A phenylalanine in a helix is the landmark of this site on a transglycosylase SLT domain-containing protein from a Verrucomicrobiales bacterium. The binder is a nanobody, numbered sequentially along its chain. All structures and outcomes here are computed, and none comes from an experiment.

Target sequence: MIQKAKPRGSAIVTNFTSAARPRARLSCSTSSPTRRRNRTWPSANPAWPSAWPRNWPPGGNRAAPAPPATIIDVRRRRPKRRWLRWLLLLIVIDAAAFYWWWNNQVERRYNGIIRDAAAEFGVEHALIKAVIWQESRFDEKAVGQAGEIGLMQLMELAAFEWADEHGVHDFEYAHVFDPRTNILAGTYYLKTRLARYPRADDPLPYALADYNAGRAHVLRWAKEAARTNSALFLQNMDYPGTRRYIDQVTQRRDHYR

Starting nanobody: QVQLQESGGGLVQPGGSLRLSCAASGSISSDDIVGWYRQAPGKQREPVAISPDEDNTVYAEPVKGRFTISRDNAQNKVYLQMNSLKPEDTAVYYCWLVRMSTLTESWGQGTQVTVSS

Predicted complex (target, then binder):
């Protein structure tokens, strides 16, 4: 009876987070601009052509009193910097849309393999995807503190159970870095854990606890009525990390349905 | 297959430090995974520190904060700095590399680290 190492707390999450986010988030500086402009615009003197004499002297004079050559800075046009703030806002929006789109592509990358594994082992597609999300955030190179590998964070024993059962020759543990191999082996492992609890009203909490914490703890929590009543099983569970794991996977599965 | 050679093991007192070195016979790509495993007598080989790429590291809980893995891809070397050593760190330490282009594992011959109590 092999229990996974202590529930994958921050170490797995930390590893997943740094590996699953290959692009820097855009922590753009969206702060509002700049300093206050205290001056006022106003003092422009627009009266360039003001009081033109009706009879301009022939002297080619210009002029009439040239208006002060002050800069009419207008005020004039208002500071072009207002549109710079709108441009910056658009950049932020575009960056956020790109980040969302990119993360969505990462999650969809393995959908074909997940469907194949779901069909082969009879495990719900959404559940497989939720476990991948929880374990690695879709980082196929994820490595856990206990040496768990890849998308479904496989331990060596689980990987070789699949390889032995399916006659995979020349199998090495590093082969589960391959996404297809990882998802097939992980889904087989998940299937076998689901099959252990046929009398439960809902085998999923038991199987996920078995996946996360190991069978000995599941048997300790699944005493008497909790053997068939998943609500009592969850109530008996004294590992908060495993309880969170079950909650997070279940919520994510519902999201992927 | 890349060949790996460890060095730097030895006997050290509790609280001491050692630096293990691993020389690879071929180039180490930035995408390749390198790491250190250890095996104490009568126990299964276990991971110690793993560098999945140039930017990330993962440590086993018992060594977190005391051990530091680093890699020098230009010189094809991997290092393990071990500080604050304890008697339970006594083991044979193995260098490990996964060539990601071929998904092949390579293991070193191992170097003995003994922390005498």
């Amino acid at each position: 009876m092999i229990q996974k190492a202590k529930p994958r707390g921050s170490a797995i999450v930390t590893n997943f987070t740094s590996a699953a986010r290959p692009r820097a988030r855009l922590s753009c500086s969206t702060s509002s601009p700049t300093r206050r402009r205290n001056r006022t615009w106003p003092s422009a003197n627009p009266a360039w052509p003001s009081a033109w004499p009706r009879n301009w002297p022939p002297g080619g004079n210009r002029a009439a009193p040239a208006p002060p050559a002050t800069i009419i800075d207008v005020r004039r046009r208002r500071p072009k910097r207002r549109w710079l703030r709108w441009l910056l806002l658009l950049i932020v929006i575009d960056a956020a849309a790109f980040y969302w789109w990119w993360n969505n592509q990462v999650e969809r990358r393995y959908n074909g393999i997940i469907r194949d594994a779901a069909a082969e082992f009879g495990v719900e597609h959404a559940l497989i995807k939720a476990v991948i999300w929880q374990e690695s955030r879709f980082d196929e190179k994820a490595v856990g503190q206990a040496g768990e590998i890849g998308l479904m964070q496989l331990m060596e024993l689980a990987a070789f159970e699949w390889a032995d059962e399916h006659g995979v020759h020349d199998f090495e543990y590093a082969h589960v870095f391959d996404p297809r191999t990882n998802i097939l082996a992980g889904t087989y492992y998940l299937k076998t854990r689901l099959a252990r609890y046929p009398r439960a009203d809902d085998p999923l909490p038991y199987a996920l606890a078995d996946y996360n914490a190991g069978r000995a703890h599941v048997l300790r929590w699944a005493k008497e009525a909790a053997r068939t009543n998943s609500a009592l099983f969850l109530q008996n569970m004294d590992y908060p990390g495993t309880r969170r794991y079950i909650d997070q996977v279940t919520q994510r599965r519902d999201h992927y349905r | 297959q890349v060949q790996l050679q460890e060095s730097g093991g030895g006997l050290v007192q509790p609280g001491g430090s050692l630096r293990l070195s691993c020389a690879a016979s071929g180039s180490i790509s930035s995408d390749d995974i390198v790491g250190w495993y250890r095996q104490a007598p009568g126990k299964q080989r276990e991971p110690v520190a793993i560098s999945p790429d140039e930017d990330n590291t993962v440590y086993a809980e018992p060594v977190k904060g005391r051990f530091t893995i680093s890699r020098d891809n230009a010189q094809n070397k991997v290092y393990l700095q071990m500080n604050s050593l304890k008697p339970e760190d006594t083991a044979v330490y193995y260098c490990w590399l996964v060539r990601m282009s071929t998904l092949t594992e390579s293991w070193g011959q191992g170097t003995q680290v003994t922390v005498s109590s």

That phenylalanine, the target's F177, lies near A174, H175 and D178, while a target loop carries D139, K141, V143 and Q145. Each mutant makes one edit to the nanobody and is compared with the baseline, the best design so far.

## L103Q

The binder's L103, in CDR3, rests against the target's D178. With L103Q, predicted binding seems far weaker than the baseline's. No reliable pose emerges, which suggests that a polar amide cannot replace the hydrophobic side chain here.

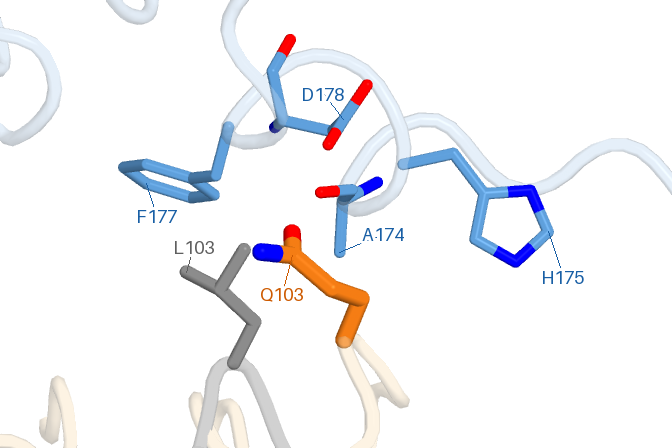
L103Q beside target A174, H175, F177 and D178, with the old side chain gray, the new one orange and target residues blue. In every panel, a dashed line is a polar contact in that particular model; a bond that most other predictions lack is treated as absent in the text.

## W96I

W96, at the base of CDR3, only grazes the target's F177. W96I is predicted to lower affinity sharply. The complex has no dependable model, and so light a contact does not explain the loss. The large ring may support the binder's own structure.

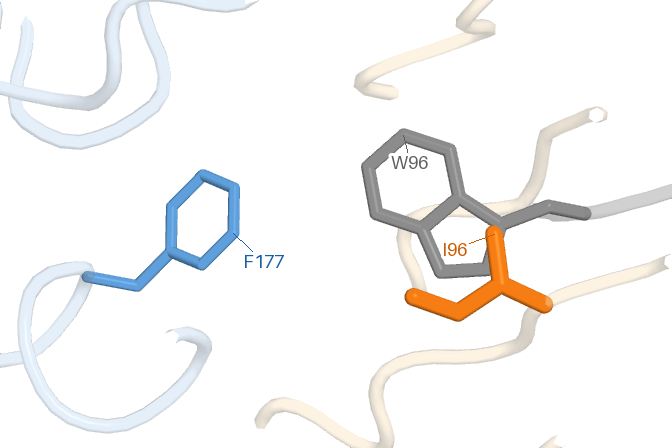
W96I with target F177.

## L103W

L103W puts a bulky aromatic in place of the leucine touching the target's D178. Predicted affinity falls steeply, with no trustworthy pose. Tryptophan is hydrophobic but probably too large for this space.

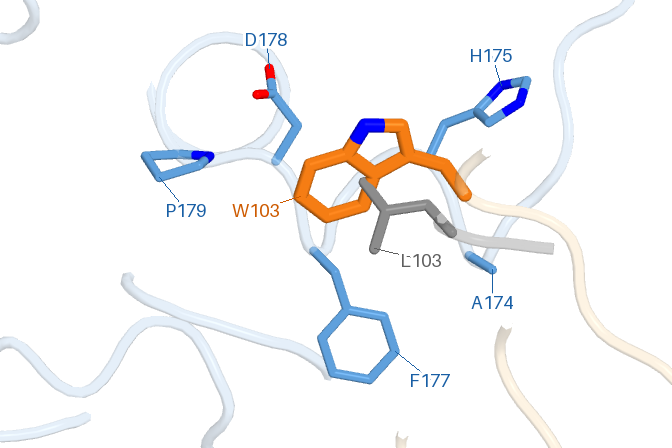
L103W with target A174, H175, F177, D178 and P179.

## D31Y

In CDR1, D31 makes a salt bridge and a backbone hydrogen bond with the target's K141. The D31Y mutant is expected to bind about as strongly as the baseline, which stays.

Y31 has no lasting target contact. The binder's I33 and P52 also lose K141, and V98 loses F177, while W96 gains packing against F177 and E105 against E172. These gains may offset the losses.

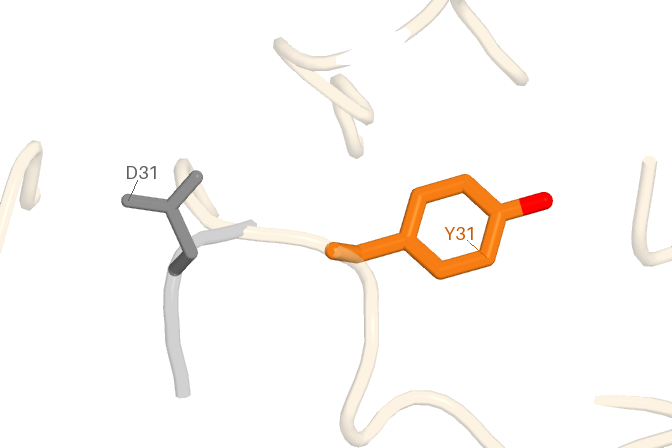
D31Y with the old binder laid onto the new pose and no target residue close enough to draw.

## T104Y

T104, in CDR3, brushes the target's E172. Here T104Y lowers predicted binding. The tyrosine finds no stable partner, the pose shifts, and the binder's Y59 loses its backbone hydrogen bond to Q145. The added bulk may disturb how the whole nanobody sits.

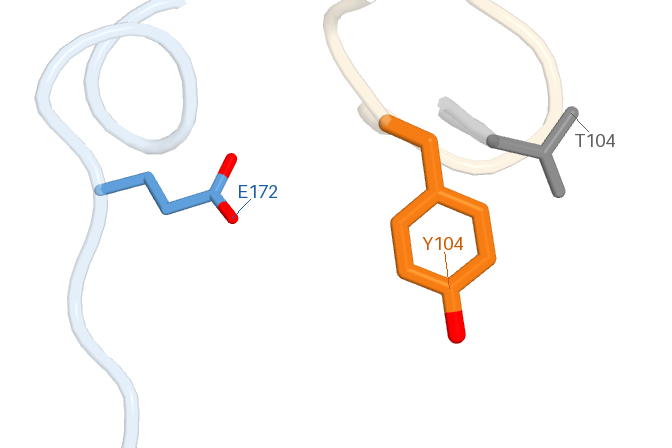
T104Y with target E172.

## L103I

L103I swaps the leucine against the target's D178 for its isomer. Modelled binding seems stronger, and this mutant becomes the baseline.

I103 keeps D178 and also reaches H175 and F177, while the binder's W96 settles against F177. Given the glutamine and tryptophan results, the position appears to suit a medium-sized aliphatic residue, with branching near the backbone giving the closer fit.

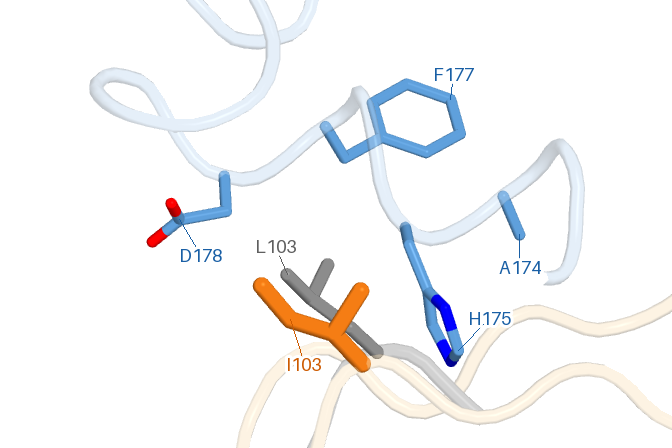
L103I with target A174, H175, F177 and D178.

## N56Y

N56, in CDR2, makes only glancing contact with the target's A19. N56Y is predicted to reduce affinity. The ring lies against the target's R21 and the pose moves, so the new contact may come at the expense of the fit elsewhere.

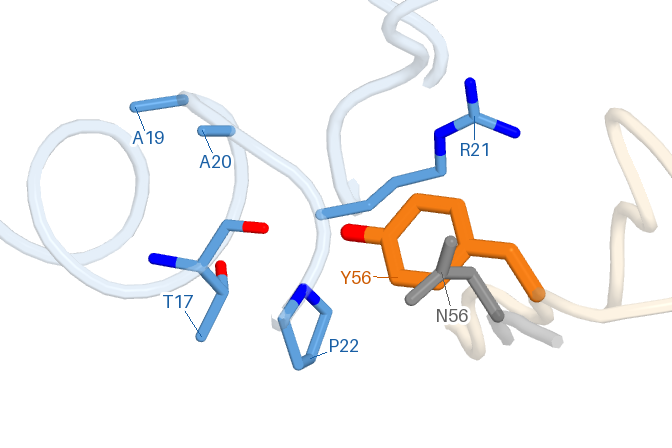
N56Y with target T17, A19, A20, R21 and P22.

## M100I

M100, in CDR3, touches both K141 and F177 of the target. With M100I, computed affinity goes down. Isoleucine keeps F177 but loses K141, probably because it lacks the reach and flexibility that let methionine span the two.

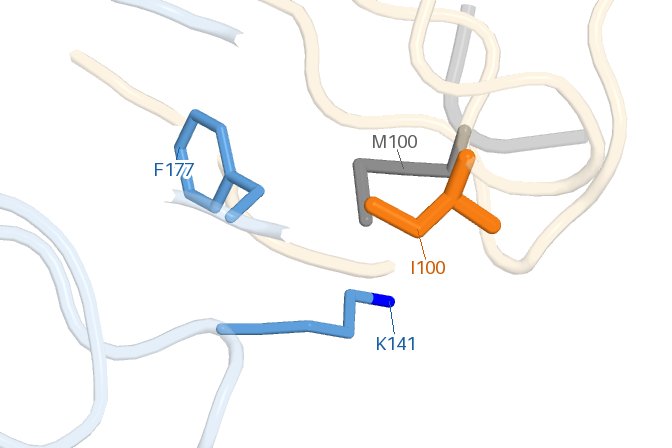
M100I with target K141 and F177.

## N56R

N56R replaces the asparagine skimming the target's A19 with a long, positive side chain. This mutant is expected to bind more strongly and becomes the baseline, carrying L103I forward. R56 forms a salt bridge with the target's D139. Arginine seems to have both the length and the charge to engage a carboxylate that asparagine and tyrosine leave unused.

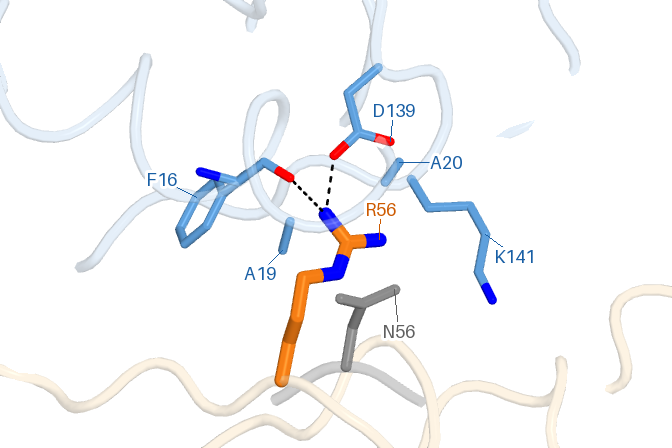
N56R with target F16, A19, A20, D139 and K141.

## I33V

I33, in CDR1, lies against the target's K141 and F177. Here I33V raises predicted binding, and it joins L103I and N56R in the baseline. Valine keeps F177 and gives up K141, so the contacts alone do not account for the gain. A smaller side chain may ease crowding near the lysine.

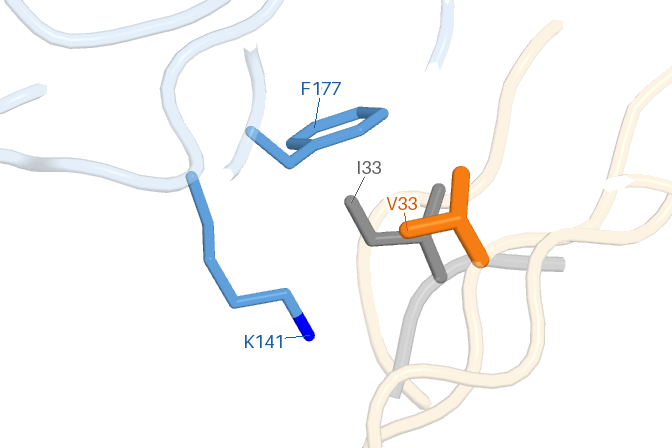
I33V with target K141 and F177.

## R56E

R56E reverses the charge of the residue paired with the target's D139. Predicted binding seems weaker than the baseline's. The salt bridge is gone, and E56 only brushes the target's R21. Glutamate would be repelled by D139, and the nearby arginine apparently offers little in return.

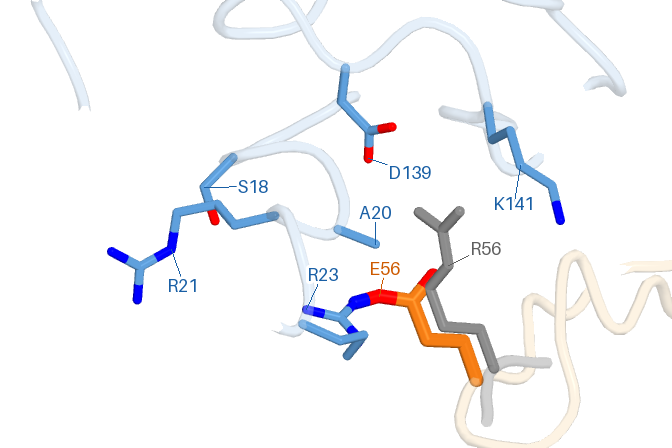
R56E with target S18, A20, R21, R23, D139 and K141.

## D55G

D55, in CDR2, has no persistent contact with the target. D55G is predicted to leave affinity about the same, and the baseline stands. Glycine makes no contact either, so the aspartate probably contributes little.

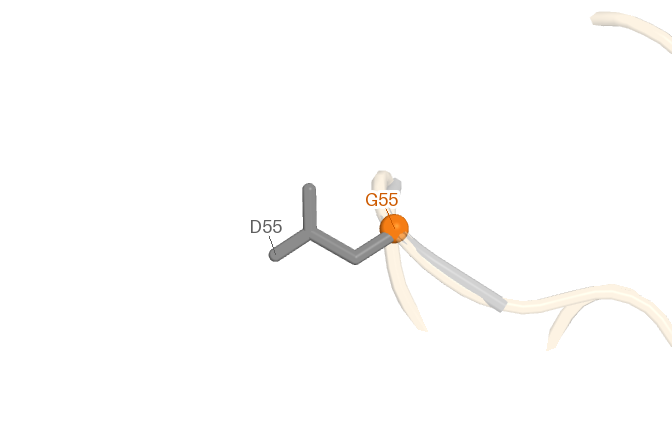
D55G with the old binder laid onto the new pose and no target residue close enough to draw.

## Y59N

In the present baseline, Y59 of CDR2 only lightly touches the target's Q145. With Y59N, computed affinity stays roughly flat, and the edit is not kept. Asparagine makes the same faint contact, suggesting that the ring adds little.

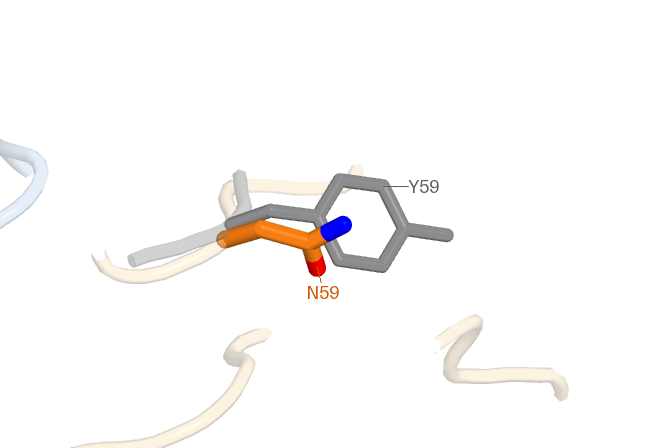
Y59N with no target residue close enough to draw.

## D55W

D55W puts the largest side chain in place of an aspartate that has no regular target partner. The mutant is expected to bind about as well as the baseline and is not adopted. W55 also lacks a lasting contact, though the binder's V58 picks up the target's G144. Since glycine and tryptophan fare alike, position 55 probably lies outside the working interface.

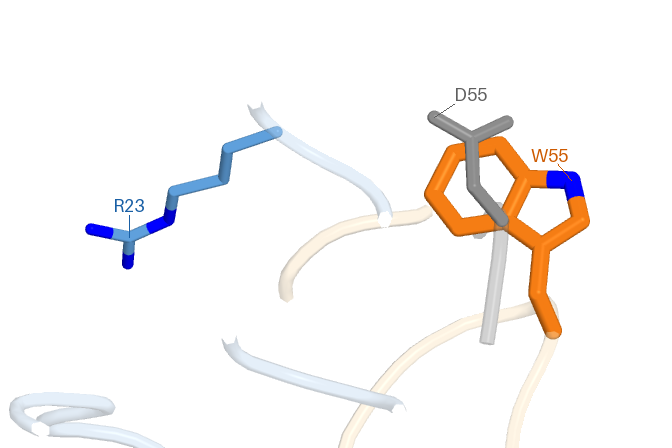
D55W with target R23.

## R56Y

R56Y exchanges the arginine bridging to the target's D139 for an aromatic. Here the edit lowers predicted binding. Y56 leans on the target's R23 and the pose shifts. As with the earlier tyrosine, contact with a target arginine accompanies a displaced binder, and it appears to be a poor substitute for the salt bridge.

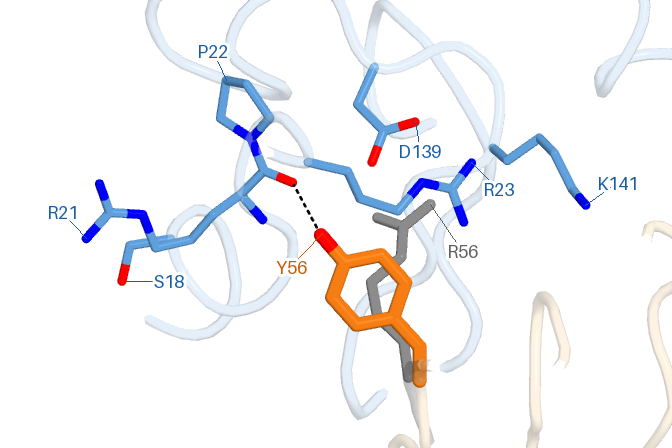
R56Y with target S18, R21, P22, R23, D139 and K141.

## V98M

V98, in CDR3, nestles against the target's A174 and F177. With V98M, modelled binding seems far weaker. No credible pose is found, perhaps because the longer side chain cannot fit where valine sits close to the helix.

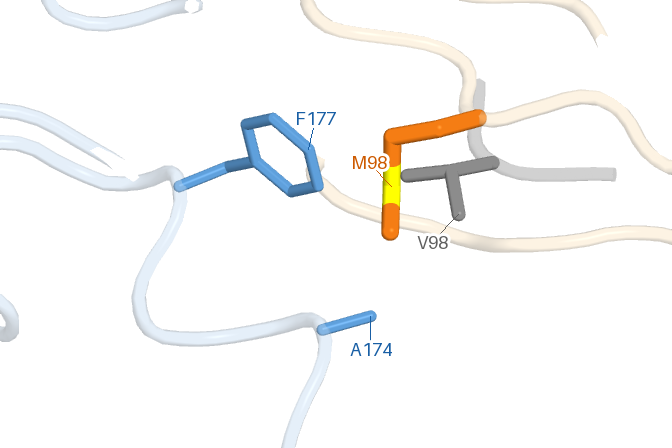
V98M with target A174 and F177.

## I50D

I50, in CDR2, makes a hydrophobic contact with the target's V143. I50D is predicted to cut affinity severely. Its pose is too uncertain to read, but burying a carboxylate against valine would probably cost hydration with no charge to pair with.

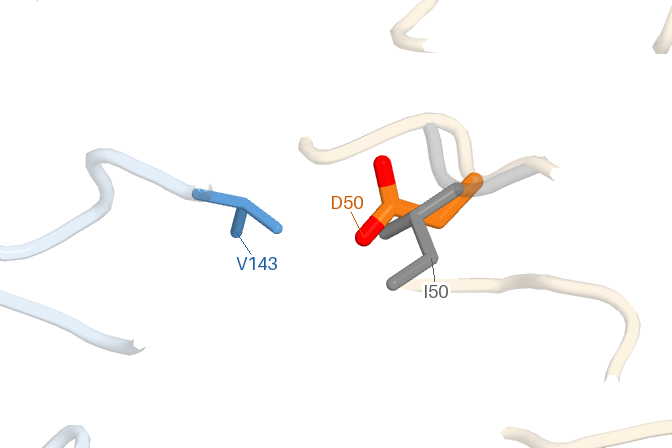
I50D, laid onto the earlier design's pose, with target V143.

## The design and the site

The best design carries I33V, N56R and L103I. It is predicted to bind far better than the starting nanobody, and its interface is modelled with confidence.

Final nanobody: QVQLQESGGGLVQPGGSLRLSCAASGSISSDDVVGWYRQAPGKQREPVAISPDEDRTVYAEPVKGRFTISRDNAQNKVYLQMNSLKPEDTAVYYCWLVRMSTITESWGQGTQVTVSS

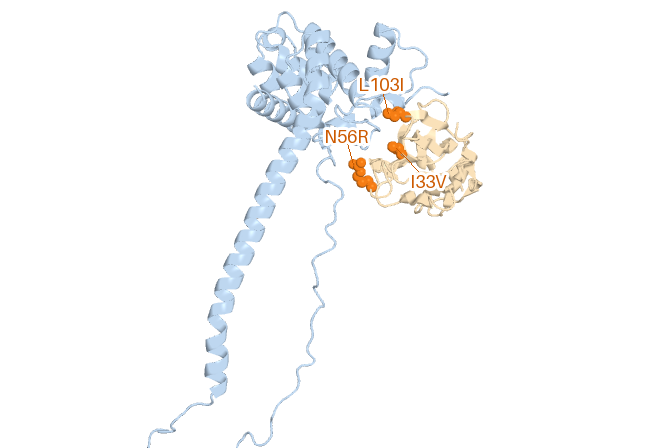
The whole final complex, with the target pale blue, the binder pale orange and the side chains that differ from the start as orange spheres.

The predictions favor a closely fitted hydrophobic cluster around the target's F177, built from the binder's V33, W96, V98, M100 and I103. Shape appears to matter as much as hydrophobicity. The preferred residues are valine at 33 and 98, tryptophan at 96, flexible methionine at 100 to reach K141, and isoleucine at 103 to reach H175 and D178.

Along the target's loop, the predictions favor nonpolar I50 against V143, accompanied by P52 and V58, and arginine at 56 to pair with D139. The binder's D31 pairs with K141, although that bridge appears replaceable. Positions 55 and 59 tolerate the changes tried. The binder's E105 remains close to the like-charged E172 of the target, and its effect is untested.

The modelled results argue against extra bulk at 98, 103 or 104, isoleucine at 96 or 100, glutamine at 103, an acid at 50 or 56, and tyrosine at 56.